# Reading a nanobody interface on a DUF35 domain

A tryptophan on a strand near the target's N terminus is the landmark of this binding site. The target is a DUF35 domain-containing protein from Actinomycetaceae, possibly just one domain of it, and the binder is a 126-residue nanobody. All structures and effects on binding described here come from computation, not experiment.

Target sequence: MATPVWVTGDIIAITYPGAPGGNGAHTPEVRIAVETTAGLLTLIFQGRRTIDCVRVGDRIRARIVPLRRRGVLVAYNPEYIVL

Starting nanobody: QVQLQESGGGLVQAGGSLRLSCAASERLSDYFVVGWFRQGPGKEREFAAAIGWEVGRTYYADSVKGRFTISRDNDKNTVYLQMNSLKPDDTAVYYCAATNELLSSGILKESDVAYWGQGTQVTVSS

Predicted structure:
């Protein structure tokens, strides 16, 4: 069982899914980028087109199970708060 | 429970060098930051240097840049601080410190630290 770790950092980018109805087969995702001491971390929120009360420059605290994919650190659907 | 043990402190003449070591009692998470704080006589404990465990990125306080070099040996669970061009102002108790969280910066505050060593004295005579 993977051990979760906490992260605290500043949001440097938020990527929203494209317009509905394009290639409608894919689940929408919101992606939040945070620079960390282990490199760039991308928080991926599946099944969403938006995420309330989160902006570039906000400080976020999340409980993540990080995975390294092709050199990029990612975490799926973490619990989080904006500080 | 991680325990940190410093070694390598001592007395040295100004202009000299020392190498501090900090051994961890167990393998640290790749996502942690490990480093050093120091507390000089009558002063508050201040950040000196740190290294990100996985990627090896280093972070230094302005007062030690160019003179101190931090490194790590992941296989030995050990962090090293090479201190060159020592000055009397570098006299302090040096504490090994480690986080248990992933951070946005390795310039640590005391509130970031989860594990402290007992400290090792460094004395730089003029």
């Amino acid at each position: 069982m993977a051990t979760p770790v906490w992260v605290t950092g500043d949001i440097i980018a938020i990527t929203y899914p494209g317009a509905p109805g394009g290639n409608g087969a894919h689940t929408p995702e919101v992606r939040i980028a945070v620079e960390t001491t282990a490199g760039l971390l991308t928080l991926i929120f599946q099944g969403r087109r938006t995420i309330d009360c989160v902006r570039v420059g906000d400080r976020i605290r999340a409980r993540i199970v990080p995975l390294r994919r092709r050199g990029v650190l990612v975490a799926y659907n973490p619990e989080y708060i904006v500080l | 429970q991680v325990q940190l043990q410093e070694s390598g402190g001592g007395l040295v003449q100004a202009g000299g060098s020392l190498r501090l070591s900090c051994a961890a009692s167990e393998r640290l998470s790749d996502y942690f930051v490990v480093g050093w704080f120091r507390q000089g006589p009558g002063k508050e404990r201040e950040f000196a240097a740190a290294i990100g465990w996985e990627v090896g990125r280093t972070y230094y306080a302005d007062s030690v840049k160019g003179r101190f070099t931090i490194s790590r040996d992941n296989d030995k669970n050990t962090v090293y601080l090479q201190m060159n061009s020592l000055k009397p102002d570098d006299t302090a108790v040096y504490y090994c410190a480690a986080t248990n969280e992933l951070l946005s910066s390795g310039i640590l505050k005391e509130s970031d630290v989860a594990y402290w060593g007992q400290g090792t004295q460094v004395t730089v005579s003029s």

Numbering is sequential along each chain and follows no antibody scheme. Initially, the nanobody's CDR3 makes backbone hydrogen bonds with target Trp6 and Thr8 on that strand, and with Thr37 in a loop. CDR1 rests against target Thr37, Pro66 and Leu73, while CDR2 reaches Ala38 and Arg68.

Edits always belong to the binder. Each variant is made from, and compared with, the parent sequence, meaning the best design so far.

## 1. V55L + S105T

V55L + S105T, in CDR2 and CDR3 respectively, is predicted to be helpful. Leu55 packs against target Ala38 as valine did, and position 105 still only grazes target Thr37. Binder Arg57 gains a hydrogen bond to the target's Thr36 backbone, while binder Leu103 loses one to Thr37. Neither edit can be credited alone, and both enter the parent sequence.

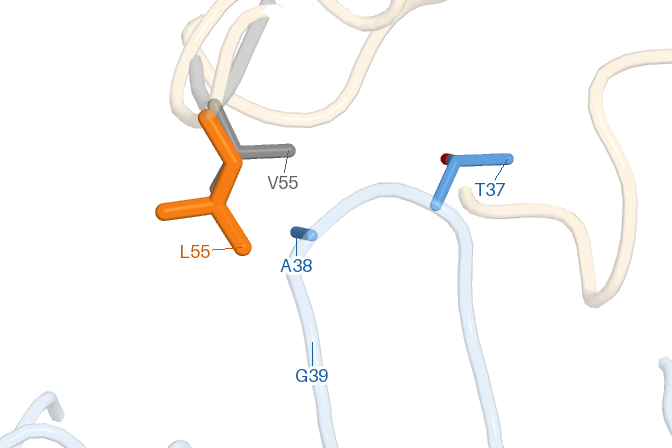
V55L near target Thr37, Ala38 and Gly39, with the old side chain gray, the new one orange and target residues blue. Here and below, any dashes link polar atoms that lie close in one sampled model; some don't hold up in repeat predictions, and the text doesn't count them.

## 2. L102I

With L102I in CDR3, the nanobody is expected to be a much stronger binder. Ile102 keeps leucine's backbone bond to target Trp6 and its packing against Val7 and Thr36, and regains a backbone bond to Thr8 and contact with Ala38. Isoleucine's β-branch favors an extended backbone, which may suit pairing with the target strand.

Elsewhere, binder Phe32 meets target Val5 and binder Leu103 recovers its lost bond, although binder Leu55, Arg57 and Tyr59 lose contacts. L102I is carried forward.

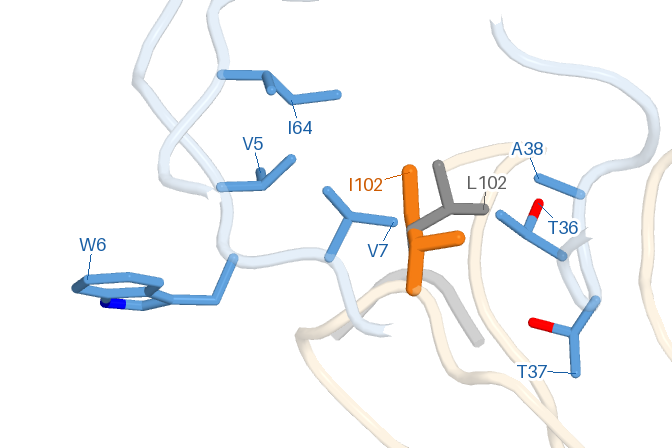
L102I among target Val5, Trp6, Val7, Thr36, Thr37, Ala38 and Ile64.

## 3. T99I + I102L

The CDR3 pair T99I + I102L is predicted to destabilize the complex severely. No reliable binding arrangement emerges. Since variant 1 docks with Leu102, suspicion for that loss falls on T99I. Binder Thr99 has no consistent target contact, so it may support the loop's shape instead. Both edits are dropped.

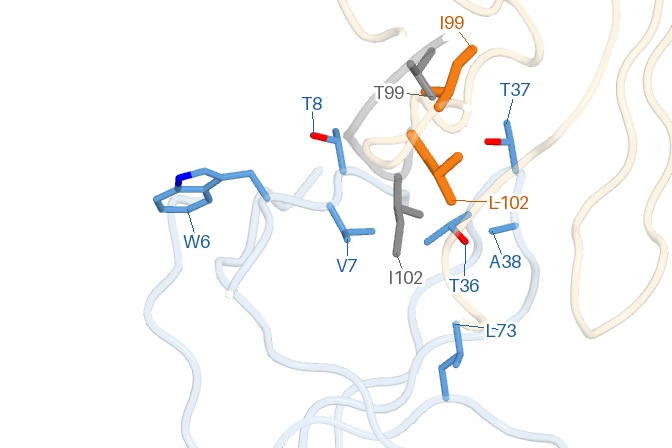
I102L and T99I, with target Trp6 to Thr8, Thr36 to Ala38, and Leu73.

## 4. L103R

L103R makes the nanobody far less likely to bind, by the model. Leu103 in CDR3 hydrogen-bonds to target Thr37 through its backbone, whereas the arginine variant cannot be placed with confidence. A long, charged side chain may disturb the local structure that presents this backbone. Leucine stays.

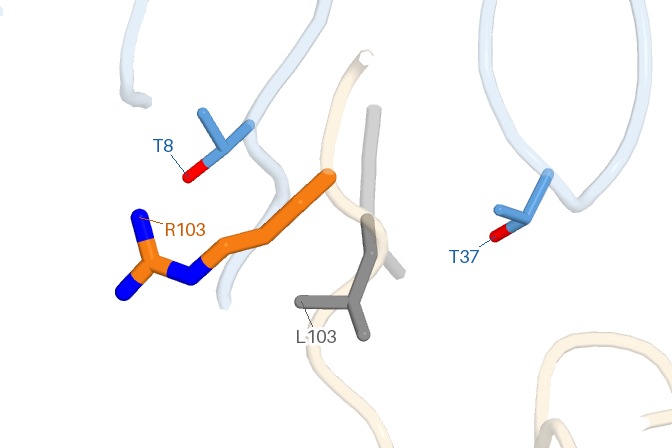
L103R near target Thr8 and Thr37, with the variant laid onto the parent's pose.

## 5. T105N

T105N, also in CDR3, is predicted to be very harmful. Threonine and asparagine both merely brush target Thr37, so the contacts do not explain the result. The parent sequence keeps Thr105.

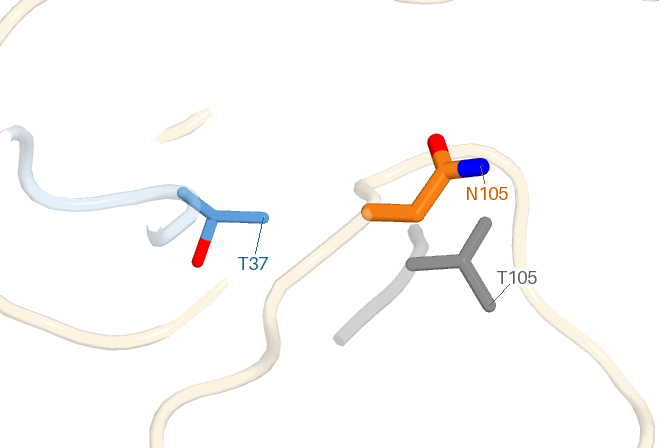
T105N beside target Thr37.

## 6. L55Y

The CDR2 edit L55Y is predicted to be harmless. Leu55 only skims target Ala38 and Gly39, while the larger tyrosine packs against Gly39, and binder Ser104 gains contact with target Gly9. There seems to be room for a ring but little reward, and the edit is not adopted.

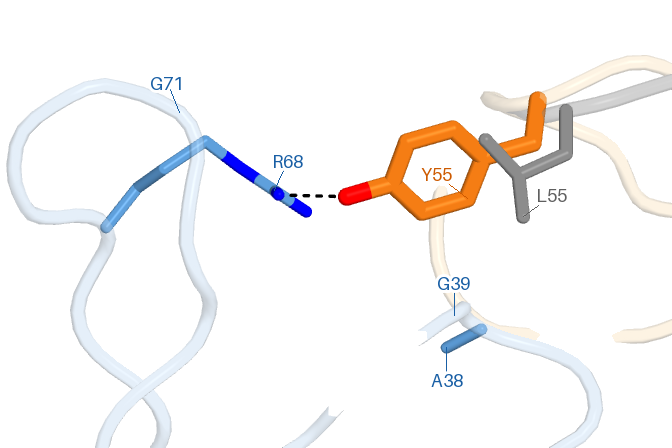
L55Y with target Ala38, Gly39, Arg68 and Gly71.

## 7. R57K

R57K leaves the nanobody about as likely to bind, by the model. Arg57 in CDR2 lies at the fringe of target Glu35 and Thr36, and lysine makes no lasting contact. The arginine probably contributes little in this parent sequence, which remains unchanged.

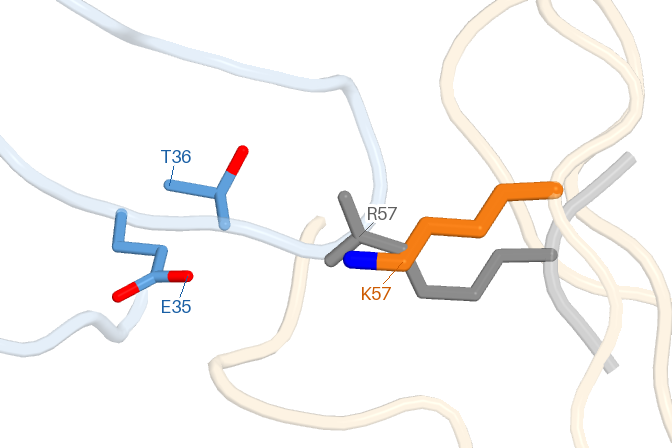
R57K near target Glu35 and Thr36.

## 8. F32I

With F32I in CDR1, the design is expected to be a weaker binder. Phe32 packs against target Val5, which the shorter isoleucine fails to hold. Binder Ile102 picks up Val5 and binder Ser104 meets target Gly9, but these gains apparently cannot replace the aromatic ring. Phe32 is retained.

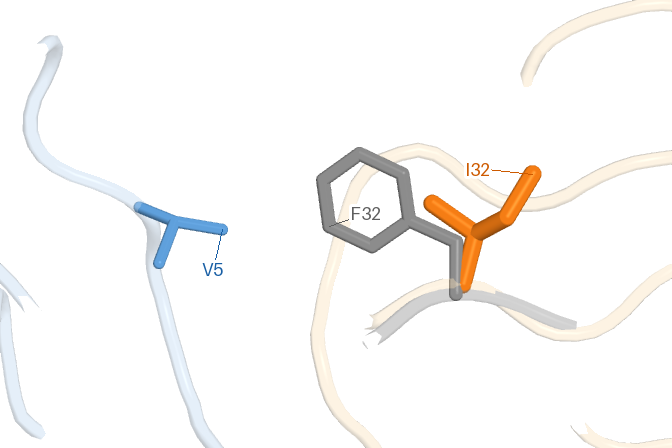
F32I next to target Val5.

## 9. E54D

E54D in CDR2 is predicted to leave the complex about as stable. Aspartate is one methylene shorter than glutamate, yet preserves the salt bridge with target Arg68, perhaps because the arginine is flexible enough to adjust. The parent sequence keeps Glu54.

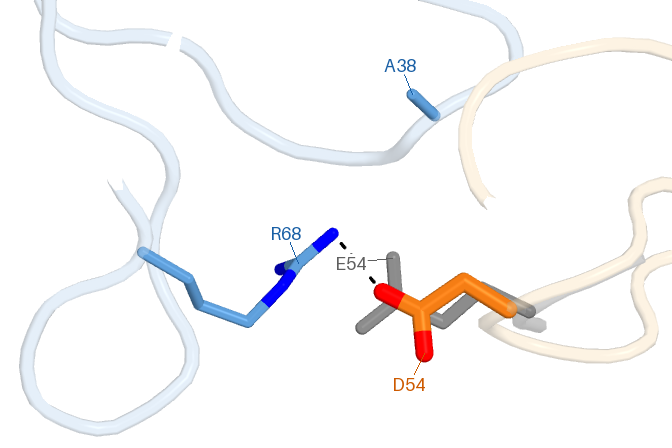
E54D with target Ala38 and Arg68.

## 10. Y31A

For Y31A in CDR1, the model predicts strong destabilization of the complex. Tyr31 covers a nonpolar patch formed by target Ala38, Pro66 and Leu73, whereas alanine makes only glancing contact with Thr37 and Ala38. The salt bridge from binder Glu54 to target Arg68 also disappears. Uncovering the patch is a plausible cause, and the edit is discarded.

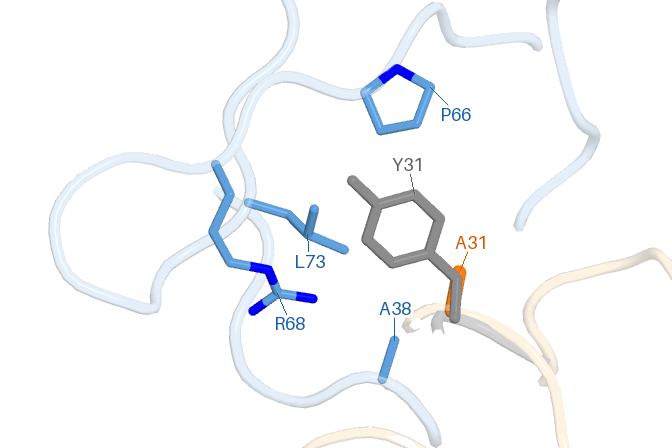
Y31A facing target Ala38, Pro66, Arg68 and Leu73.

## 11. G106S

G106S in CDR3 is expected to give a much weaker binder. Both residues sit at the margin of target Thr37, while binder Ile102 trades contact with target Ala38 for Val5. This could reflect a shifted loop, but the contacts offer no clear explanation. Gly106 remains.

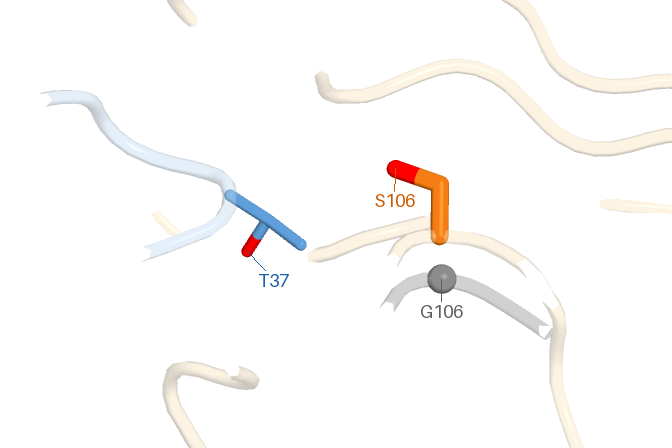
G106S beside target Thr37.

## 12. E101V + L103R

Together in CDR3, E101V + L103R are predicted to be highly harmful. In the parent sequence, Glu101 packs against target Trp6 and forms a salt bridge with Arg61. Here the nanobody docks differently: Val101 lies against target Thr15, and Arg103 leaves Thr37 to graze Ile12, Ala13 and Val56. L103R is already unfavorable alone, so this pair cannot reveal the effect of E101V. Neither is kept.

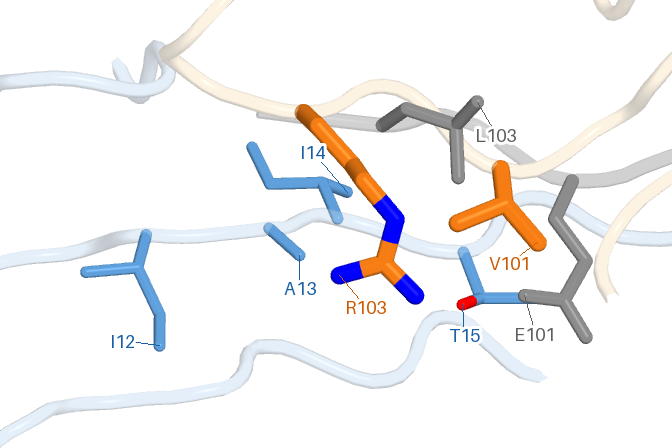
L103R and E101V near target Ile12 to Thr15, with the old binder laid onto the new pose.

## 13. E101V

E101V on its own makes binding far less likely, by the model. The pose again changes, with Val101 against target Thr15 instead of Trp6 and Arg61. Valine lacks both glutamate's charge and its reach, which suggests that Glu101 helps fix where the nanobody sits. The edit is set aside.

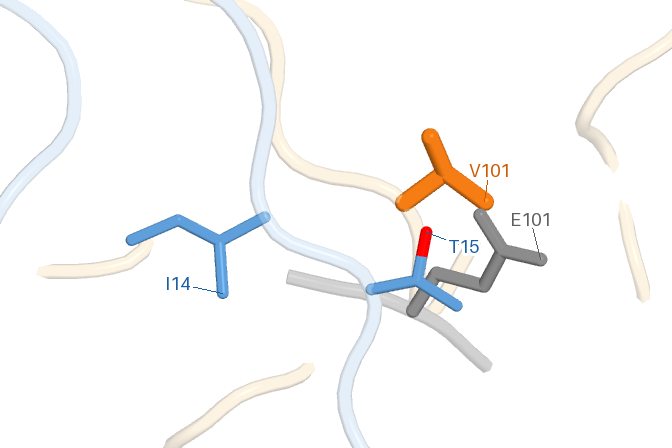
E101V near target Ile14 and Thr15, with the old binder laid onto the new pose.

## 14. E101D

The conservative edit E101D is predicted to destabilize the complex greatly. Aspartate keeps the salt bridge to target Arg61 but loses the packing against Trp6. Charge alone therefore seems insufficient: glutamate's extra methylene probably lets it lie against the indole ring while reaching the arginine. Glu101 stays.

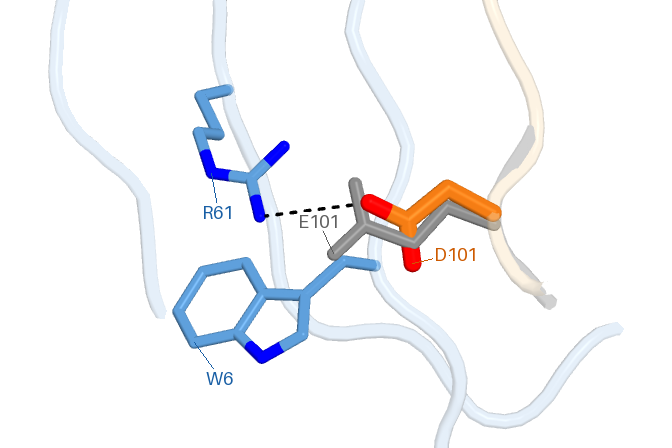
E101D with target Trp6 and Arg61.

## 15. E54W + L103V

A much weaker binder is expected from E54W + L103V. Trp54 in CDR2 exchanges the salt bridge for packing against target Ala38, Arg68 and Gly71. Val103 in CDR3 keeps the backbone bonds to target Thr37 and also packs against it. Added contact evidently need not mean a better fit, though the cost cannot be assigned to either edit. Both are dropped.

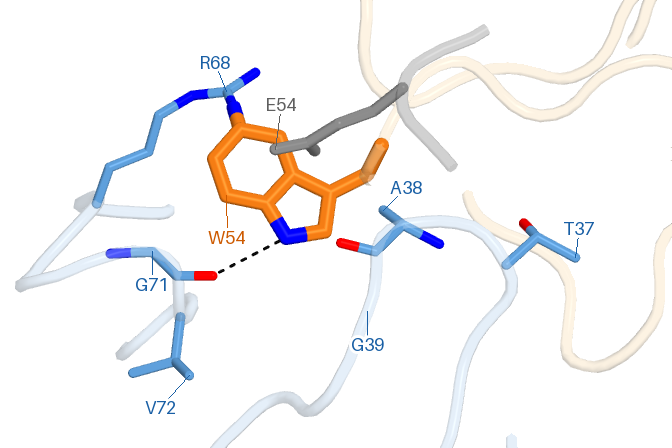
E54W among target Thr37 to Gly39, Arg68, Gly71 and Val72.

## 16. Y31I + G106L

Y31I + G106L is predicted to be harmless overall. Ile31 in CDR1 still packs against target Ala38 and Pro66, but not Leu73. Leu106 in CDR3 now packs against target Thr37, and binder Glu54 against Arg68. One edit may offset the other; even so, glycine is not strictly required at 106. The parent sequence stands.

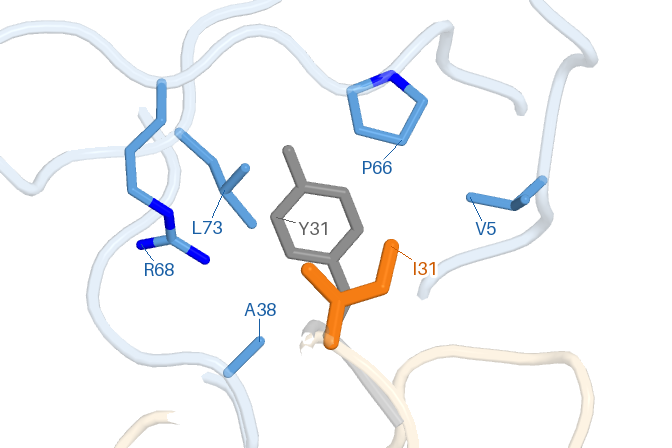
Y31I with target Val5, Ala38, Pro66, Arg68 and Leu73.

## 17. E54S

With E54S in CDR2, the nanobody is expected to bind about as well as before. Serine gives up the salt bridge and only brushes target Ala38 and Arg68, while binder Ile102 gains contact with target Val5. The bridge appears dispensable, so its loss is unlikely to explain variants 10 and 15 by itself. The edit is not adopted.

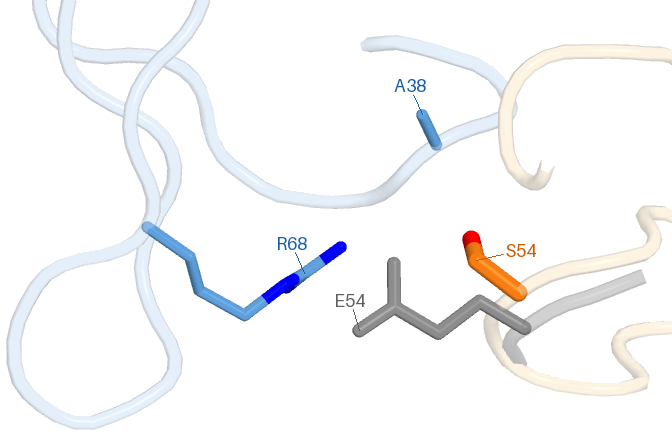
E54S near target Ala38 and Arg68.

## What the predictions favor

The best design overall is variant 2, carrying V55L + L102I + S105T. It has a confidently modelled interface and is expected to be a much stronger binder than the starting nanobody.

Final sequence: QVQLQESGGGLVQAGGSLRLSCAASERLSDYFVVGWFRQGPGKEREFAAAIGWELGRTYYADSVKGRFTISRDNDKNTVYLQMNSLKPDDTAVYYCAATNEILSTGILKESDVAYWGQGTQVTVSS

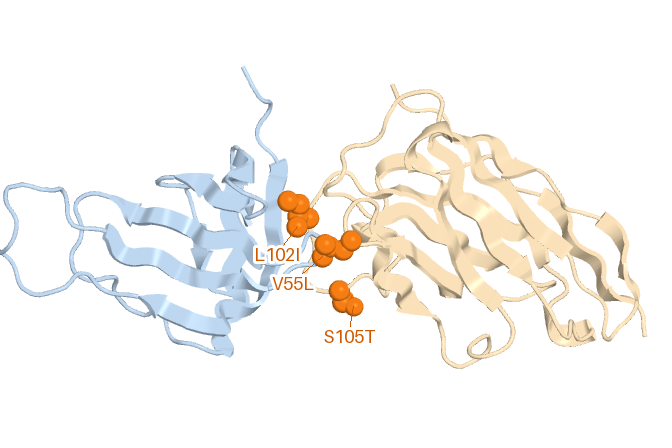
The final complex, with the target pale blue, the binder pale orange and side chains that differ from the start as orange spheres.

The predictions favor a CDR3 whose residues 102 to 104 pair their backbone with target Trp6, Thr8 and Thr37. Isoleucine is preferred over leucine at binder position 102, against target Val7, Thr36 and Ala38. Position 101 calls for glutamate, which both packs against target Trp6 and pairs with Arg61.

In CDR1, the model favors a sizable hydrophobic side chain at 31 over target Ala38 and Pro66, and phenylalanine at 32 against target Val5. CDR2 is more forgiving, accepting aspartate or serine at 54, tyrosine at 55 and lysine at 57 without predicted gain.

The predictions argue against shortening or neutralizing binder Glu101, trimming Tyr31 to alanine, and placing isoleucine at 32, arginine at 103, asparagine at 105 or serine at 106. T99I and the pair E54W + L103V are also best avoided. Within CDR3, even residues with little target contact deserve caution.